# Changing a minibinder against a GntR family regulator

Target, a DNA-binding GntR family transcriptional regulator from Actinomycetes: MIEWRADLPRWQQVANIVRRRIESGEYPAGRMLTERALAEEFGVAYTTIRKATKWLREQGHIYTRPYLGSFVGPEPTDDDESSPANGSGEA

Starting design, a 92-residue minibinder: SFRKIYRIVDETLDKVLEDEAKGLASKAKLQEYLNLMHEYIEAFISELKRQGKSTKEGEENKKKIEELAKQGPTVDVIGEIAGIIRDAARAQ

Structure prediction before any mutation:
């Protein structure tokens, strides 16, 4: 059960919890993290999850494949075949 | 295409969050972003029609988006709407 601290933004508290789960192995490398599922689990706005996952990506804890989703890091580097289709995920 | 719709929705949400972080997310600007999201769900439904697919789920999502928009032009409302459109586009 999540009891929110008033002296920290909720997005940071979510990010800290997810980081601890990644570090402990509760979320193993390659696990997909869907923003919708996290928002439902934590009972927070979608944008709160989006801020948390952005921070986690910037810290190297998750990586994103546009259109596919976000995944627990480290990002695979051998023959990186996880790239999005033909446009490399951009216009 | 559905990938292009996904991409523009995702990019627009990133811009919303950037504006919020910079203190630039006025109500007027957030209303403009809401209007863009309405255009994106319309584009999603149009792409379904172009591909000969049922539009029933798309129309249901449009109704959800319109109800959310009644809560006002806030970052959280826009984020929820963006999530609905992204999820629908990815499911195609």
């Amino acid at each position: 059960m999540i009891e929110w601290r008033a002296d920290l933004p909720r997005w940071q508290q979510v990010a800290n919890i997810v980081r601890r789960r990644i570090e402990s192995g509760e979320y193993p490398a390659g696990r997909m993290l869907t923003e919708r599922a996290l928002a439902e689990e934590f009972g927070v706005a979608y944008t709160t999850i989006r801020k948390a996952t952005k921070w986690l990506r910037e810290q190297g804890h998750i990586y994103t494949r546009p259109y596919l989703g976000s995944f627990v890091g480290p990002e695979p580097t051998d023959d990186d075949e996880s790239s999005p289709a033909n446009g490399s995920g951009e216009a | 295409s559905f990938r292009k719709i996904y991409r523009i929705v995702d990019e627009t949400l990133d811009k919303v969050l950037e504006d919020e972080a910079k203190g630039l997310a006025s109500k007027a600007k957030l209303q403009e972003y809401l209007n863009l999201m309405h255009e994106y769900i319309e584009a999603f439904i149009s792409e379904l029609k172009r591909q000969g697919k049922s539009t029933k789920e798309g129309e249901e999502n449009k109704k959800k988006i319109e109800e959310l928009a009644k809560q006002g032009p806030t970052v959280d409302v826009i984020g929820e709407i963006a999530g609905i459109i992204r999820d629908a586009a990815r499911a195609q």

The site comprises the target's helical residues Arg36, Tyr46, Thr47, Arg50 and Lys51, loop residues Ala45, Pro66 and Tyr67, and strand residues Leu68 and Gly69. The binder faces it with helices 1 and 4. Every structure and outcome here comes from computation, and none is measured in a laboratory. Each round changes the running best, initially the starting design.

## Round 1: R3K

The binder's Arg3, in helix 1, rests against the target's Tyr67. What happens when lysine takes its place?

Result: The prediction is essentially unchanged, and the starting design stays. Lys3 also rests on Tyr67, probably because both side chains can lay a long hydrocarbon stem against the ring.

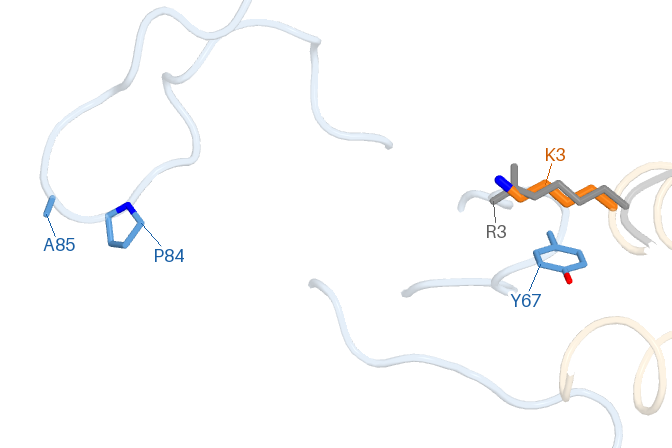
R3K with the target's Tyr67, Pro84 and Ala85, showing the old side chain in gray, the new in orange and target residues in blue. Here and below, any dashes link polar atoms that lie close in one sampled model; the description keeps to bonds found in a majority of the models.

## Round 2: R90Q

In helix 4, the binder's Arg90 lies against the target's Leu68 and hydrogen-bonds to its backbone. How does a shorter, neutral glutamine compare?

Result: A predicted gain, and R90Q joins the running best. Gln90 hydrogen-bonds to the backbone of both Tyr67 and Leu68, while the binder's Val75 loses touch with the target's Thr47. An amide can both donate and accept hydrogen bonds, which may suit this exposed backbone.

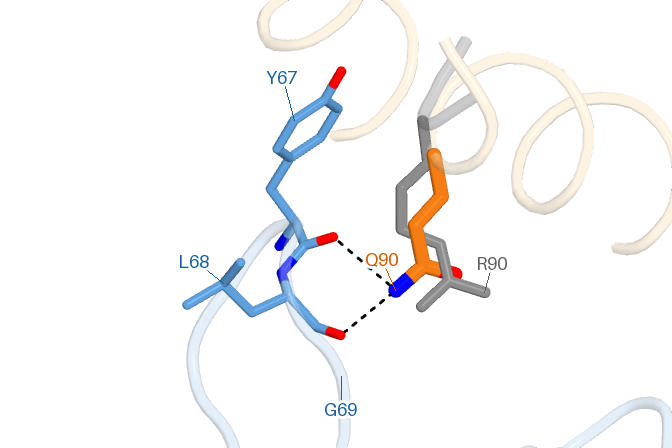
R90Q beside the target's Tyr67, Leu68 and Gly69.

## Round 3: D76E

The binder's Asp76, in helix 4, sits against the target's Ala45 and hydrogen-bonds to Thr47. What does an extra methylene do?

Result: The change brings a predicted loss and is dropped. Glu76 only grazes Thr47, and the salt bridge from the binder's Glu80 to the target's Arg36 disappears. The charge is the same, so reach probably matters here.

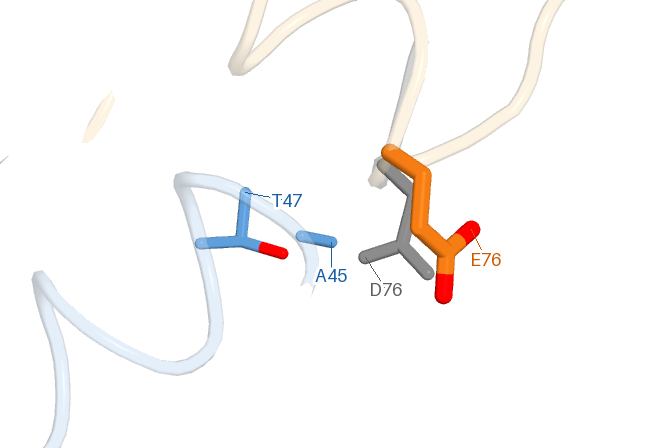
D76E beside the target's Ala45 and Thr47.

## Round 4: R3K

The binder's Arg3 still meets the target's Tyr67. How does lysine fare with Gln90 present?

Result: The prediction holds level, so Arg3 stays. Lys3 keeps the ring contact, and the binder's Val75 returns to the target's Thr47 with no evident benefit.

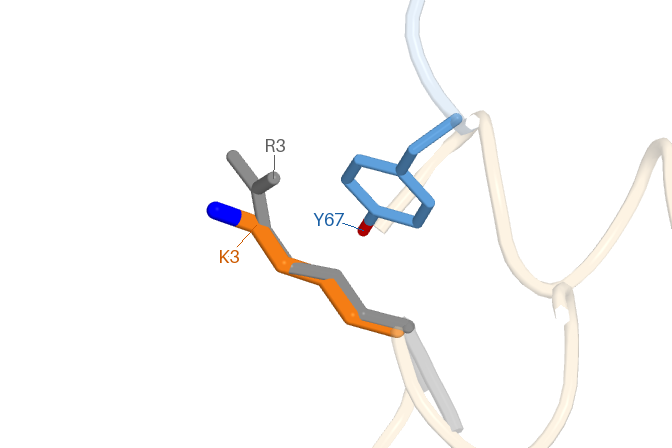
R3K beside the target's Tyr67.

## Round 5: Y6K

The binder's Tyr6, in helix 1, also leans on the target's Tyr67. What follows from exchanging its ring for lysine?

Result: This is a predicted loss, and Tyr6 stays. The variant cannot be placed reliably on the target, so its contacts are unknown. A flexible, charged chain may be a poor substitute for a broad aromatic surface.

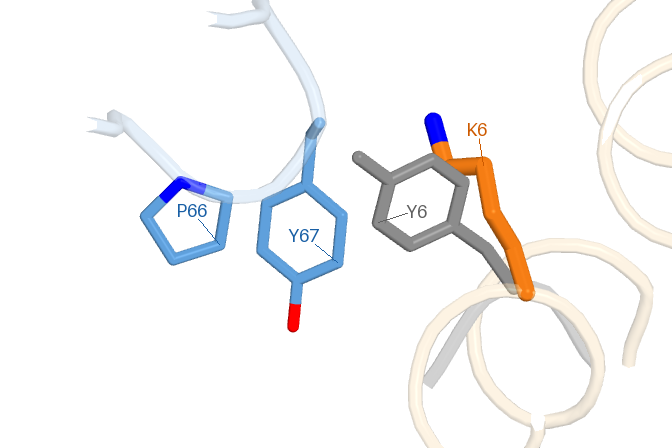
Y6K beside the target's Pro66 and Tyr67.

## Round 6: E20V

Glu20, in the binder's helix 1, forms a salt bridge with the target's Lys51. How does a small hydrophobic valine do there?

Result: A large predicted loss rules the change out. No trustworthy arrangement of the complex emerges. Valine cannot pair with Lys51 and is less suited to helices, and either could contribute.

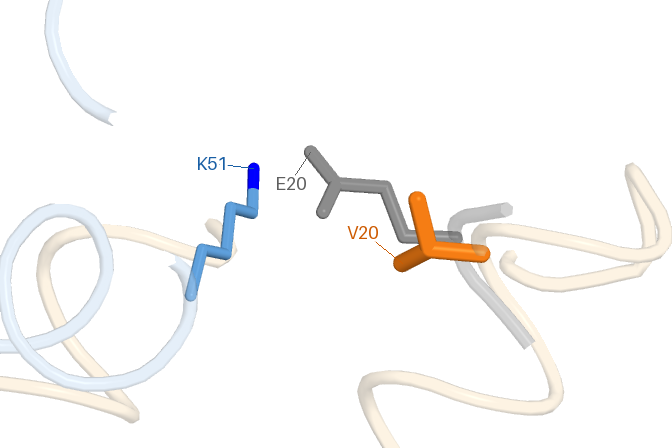
E20V, overlaid on the earlier design's pose, beside the target's Lys51.

## Round 7: Q92M

Gln92, in the loop that ends the binder, just brushes the target's Tyr67. What is the effect of methionine?

Result: The prediction hardly moves, and Gln92 remains. Met92 is just as loosely engaged, so its hydrophobic surface probably goes unused.

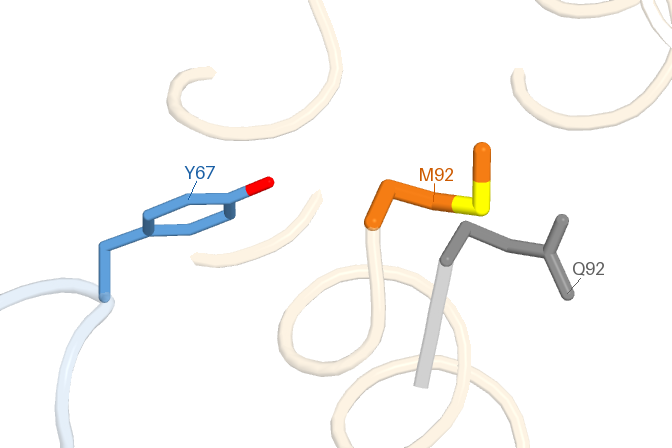
Q92M beside the target's Tyr67.

## Round 8: D76R

The binder's Asp76 contacts the target's Ala45 and hydrogen-bonds to Thr47. What if it becomes a long, positive arginine?

Result: The predicted loss is large, and Asp76 is kept. The modelled placement is too uncertain to interpret. Since glutamate also falls short, length is a likely problem, perhaps compounded by positive charge facing a basic site.

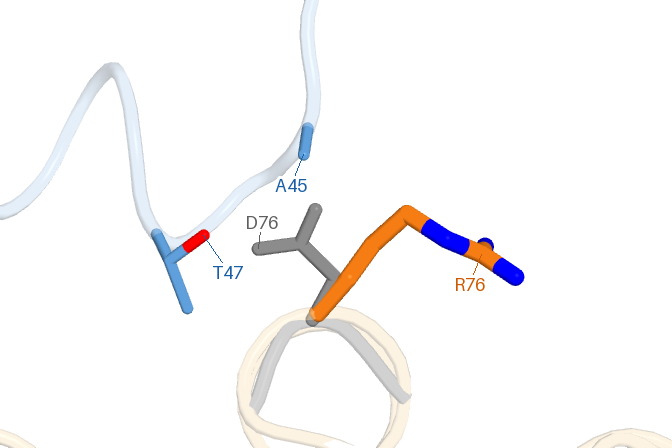
D76R, overlaid on the earlier design's pose, beside the target's Ala45 and Thr47.

## Round 9: A89K

The binder's Ala89, in helix 4, makes a backbone hydrogen bond with the target's Tyr67. How does lysine behave here?

Result: Lysine gives a predicted loss and is set aside. Lys89 has no consistent target contact. Hydrogen bonds involving backbone also vanish between the binder's Gln90 and Tyr67, and between its Asp10 and the target's Arg50. The larger side chain may prevent a close approach.

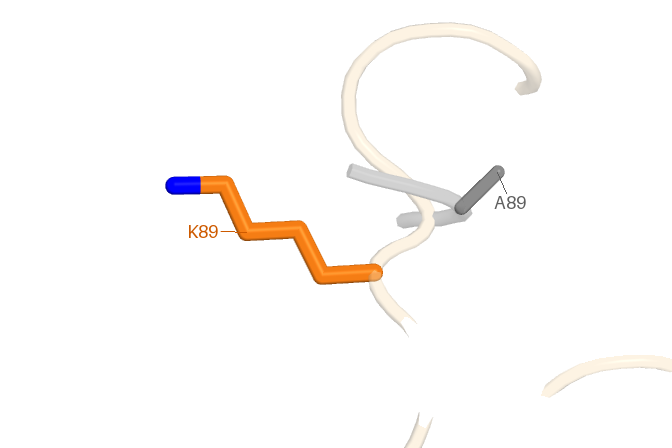
A89K, with no target residue near enough to be drawn.

## Round 10: G83K

Gly83, in the binder's helix 4, lies at the edge of contact with the target's Arg36 and Tyr46. What does adding a lysine side chain do?

Result: A predicted loss, so Gly83 stays. Lys83 does reach Tyr46, but the binder's Glu80 loses its bridge to Arg36, and Gln90 its hydrogen bond to the target's Leu68. Bulk, or positive charge near Arg36, may cost more than the new contact supplies.

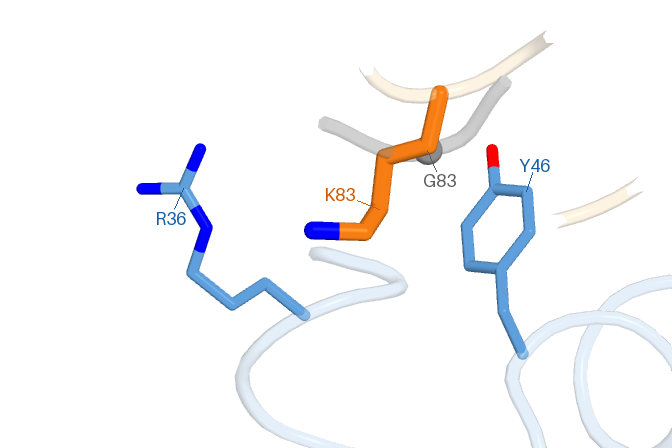
G83K beside the target's Arg36 and Tyr46.

## Round 11: D87V

The binder's Asp87, in helix 4, is salt-bridged to the target's Arg36. What happens with valine?

Result: The running best stands, as valine brings a predicted loss. Val87 scarcely reaches Arg36, and the binder's Glu80 loses its bridge too, although Val75 regains the target's Thr47. The acids may work together to hold the arginine in place.

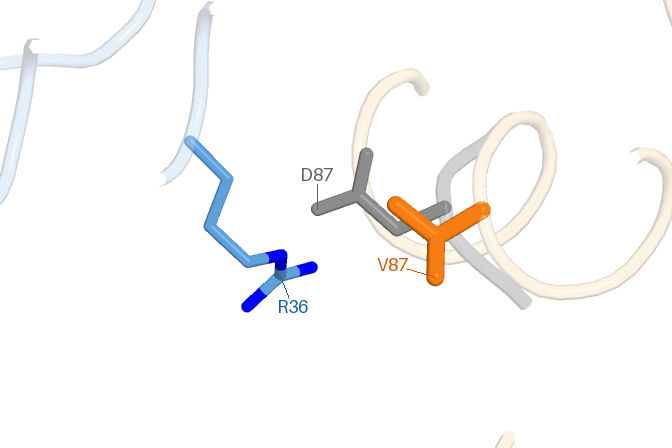
D87V beside the target's Arg36.

## Round 12: L17F

In helix 1, the binder's Leu17 nestles against the target's Thr47 and Arg50. How does the larger phenylalanine compare?

Result: Leu17 stays, because the ring causes a large predicted loss. The variant finds no dependable position on the target. Both residues are hydrophobic, which suggests that size or shape is the obstacle.

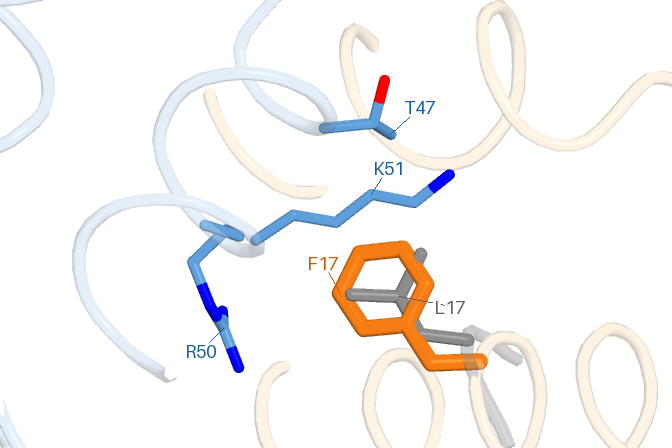
L17F beside the target's Thr47, Arg50 and Lys51.

## Round 13: I84Q

The binder's Ile84, in helix 4, makes only glancing contact with the target's Arg36. What does a polar glutamine do?

Result: The change yields a predicted gain, and I84Q joins R90Q in the running best. Gln84 touches Arg36 just as lightly, so the contacts do not explain the gain. A polar residue may simply suit these charged surroundings.

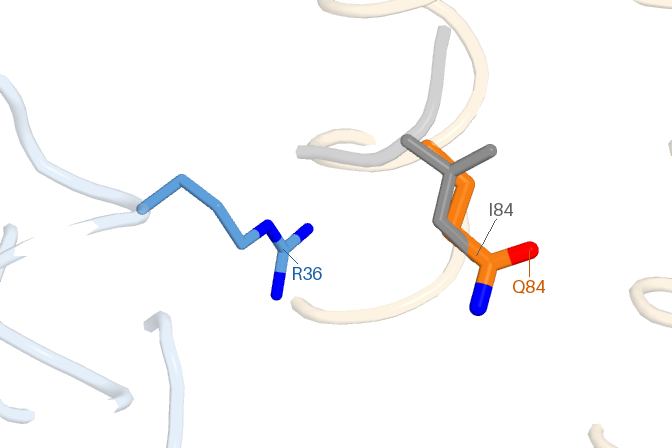
I84Q beside the target's Arg36.

## Round 14: R3K

The binder's Arg3 lies against the target's Tyr67. How does lysine do with both Gln84 and Gln90 in place?

Result: Again there is no appreciable predicted difference, and Arg3 remains. Lys3 preserves the contact, suggesting that arginine's guanidinium group adds nothing special here.

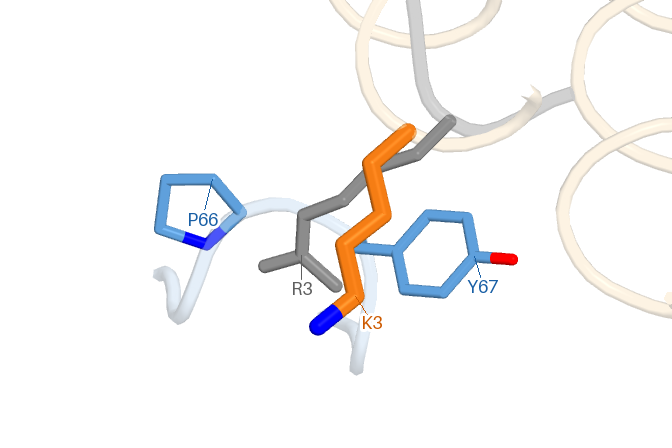
R3K beside the target's Pro66 and Tyr67.

## Round 15: E20K

The binder's Glu20 pairs with the target's Lys51. What follows from reversing its charge?

Result: The change is discarded after a large predicted loss. As with valine, the complex cannot be modelled with confidence. Lysine suits helices but may repel Lys51, and the missing acid is the simplest explanation for both losses.

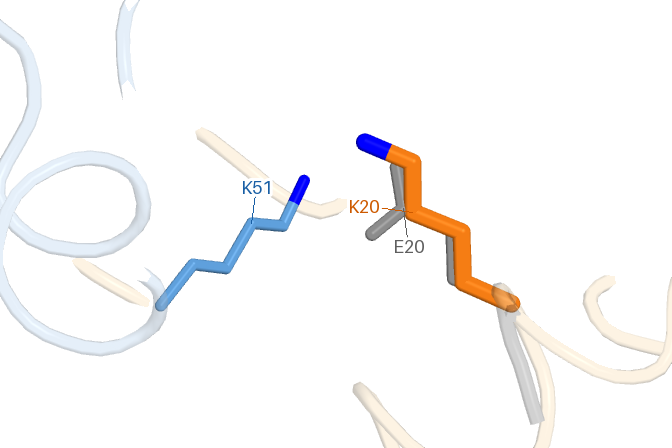
E20K, overlaid on the earlier design's pose, beside the target's Lys51.

## Round 16: D76E

The binder's Asp76 still touches the target's Ala45 and hydrogen-bonds to Thr47. How does glutamate fare now that Gln84 is present?

Result: It is a predicted loss once more, and Asp76 stays. Glu76 only skims Ala45 and Thr47. The binder's Glu80 does not lose its bridge this time, which points to poor local fit as the shared cause.

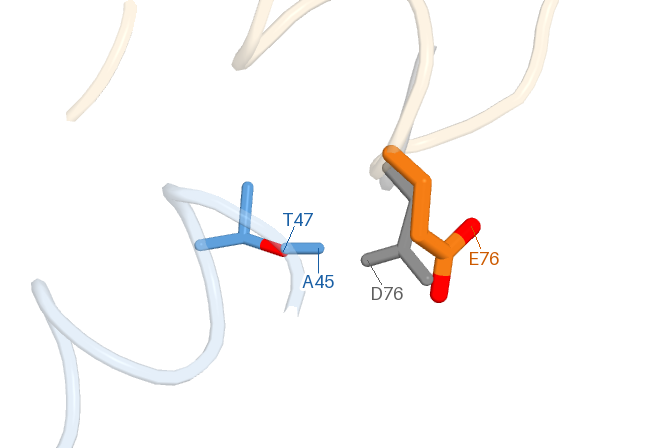
D76E beside the target's Ala45 and Thr47.

## Round 17: R86L

The binder's Arg86, in helix 4, forms a salt bridge with the target's Glu35, hydrogen-bonds to Tyr46 and sits near the positive Arg50. What happens when it becomes leucine?

Result: A large predicted gain carries R86L into the running best. Leu86 only lightly touches Tyr46 and Arg50. Arginine's polar bonds are gone, as is the backbone hydrogen bond between the binder's Asp10 and Arg50. Relief of repulsion with Arg50 plausibly outweighs them.

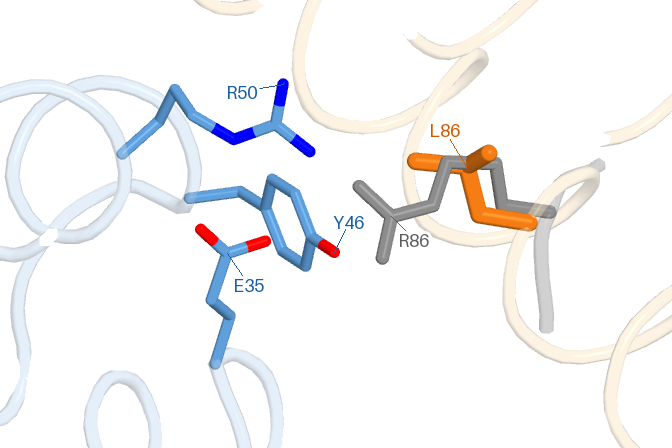
R86L beside the target's Glu35, Tyr46 and Arg50.

## The best design

The overall best carries I84Q, R86L and R90Q. It shows a large predicted gain over the start, with a confidently modelled interface.

Final sequence: SFRKIYRIVDETLDKVLEDEAKGLASKAKLQEYLNLMHEYIEAFISELKRQGKSTKEGEENKKKIEELAKQGPTVDVIGEIAGQILDAAQAQ

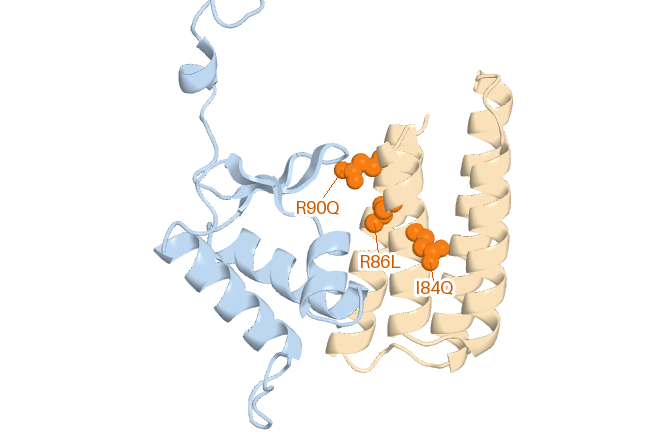
The final complex, with the target pale blue, the binder pale orange and side chains that differ from the start as orange spheres.

## What this target wants

The predictions favor acids opposite the target's basic residues: the binder's Glu20 for Lys51, Glu80 and Asp87 for Arg36, and Asp10 and Asp14 for Arg50. Of these, only Glu20 and Asp87 are tested directly. Beside the target's Ala45 and Thr47, they favor the short Asp76.

The modelled packing comes from the binder's Leu13 on the target's Tyr46 and Arg50, and Leu17 on Thr47, Arg50 and Lys51. The binder's Phe2, Arg3 and Tyr6 gather around the target's Tyr67, with Ala89 making a backbone hydrogen bond to it and Gln90 bonding to the backbone of Tyr67 and Leu68. Glutamine is preferred at binder position 84 and leucine at 86, while position 3 tolerates lysine and 92 methionine.

The predictions disfavor removing the acid at binder position 20 or 87, lengthening the side chain at 76, phenylalanine at 17, and lysine at 6, 83 or 89. They also argue against positive charge beside the target's Arg50, even when it comes with a salt bridge of its own.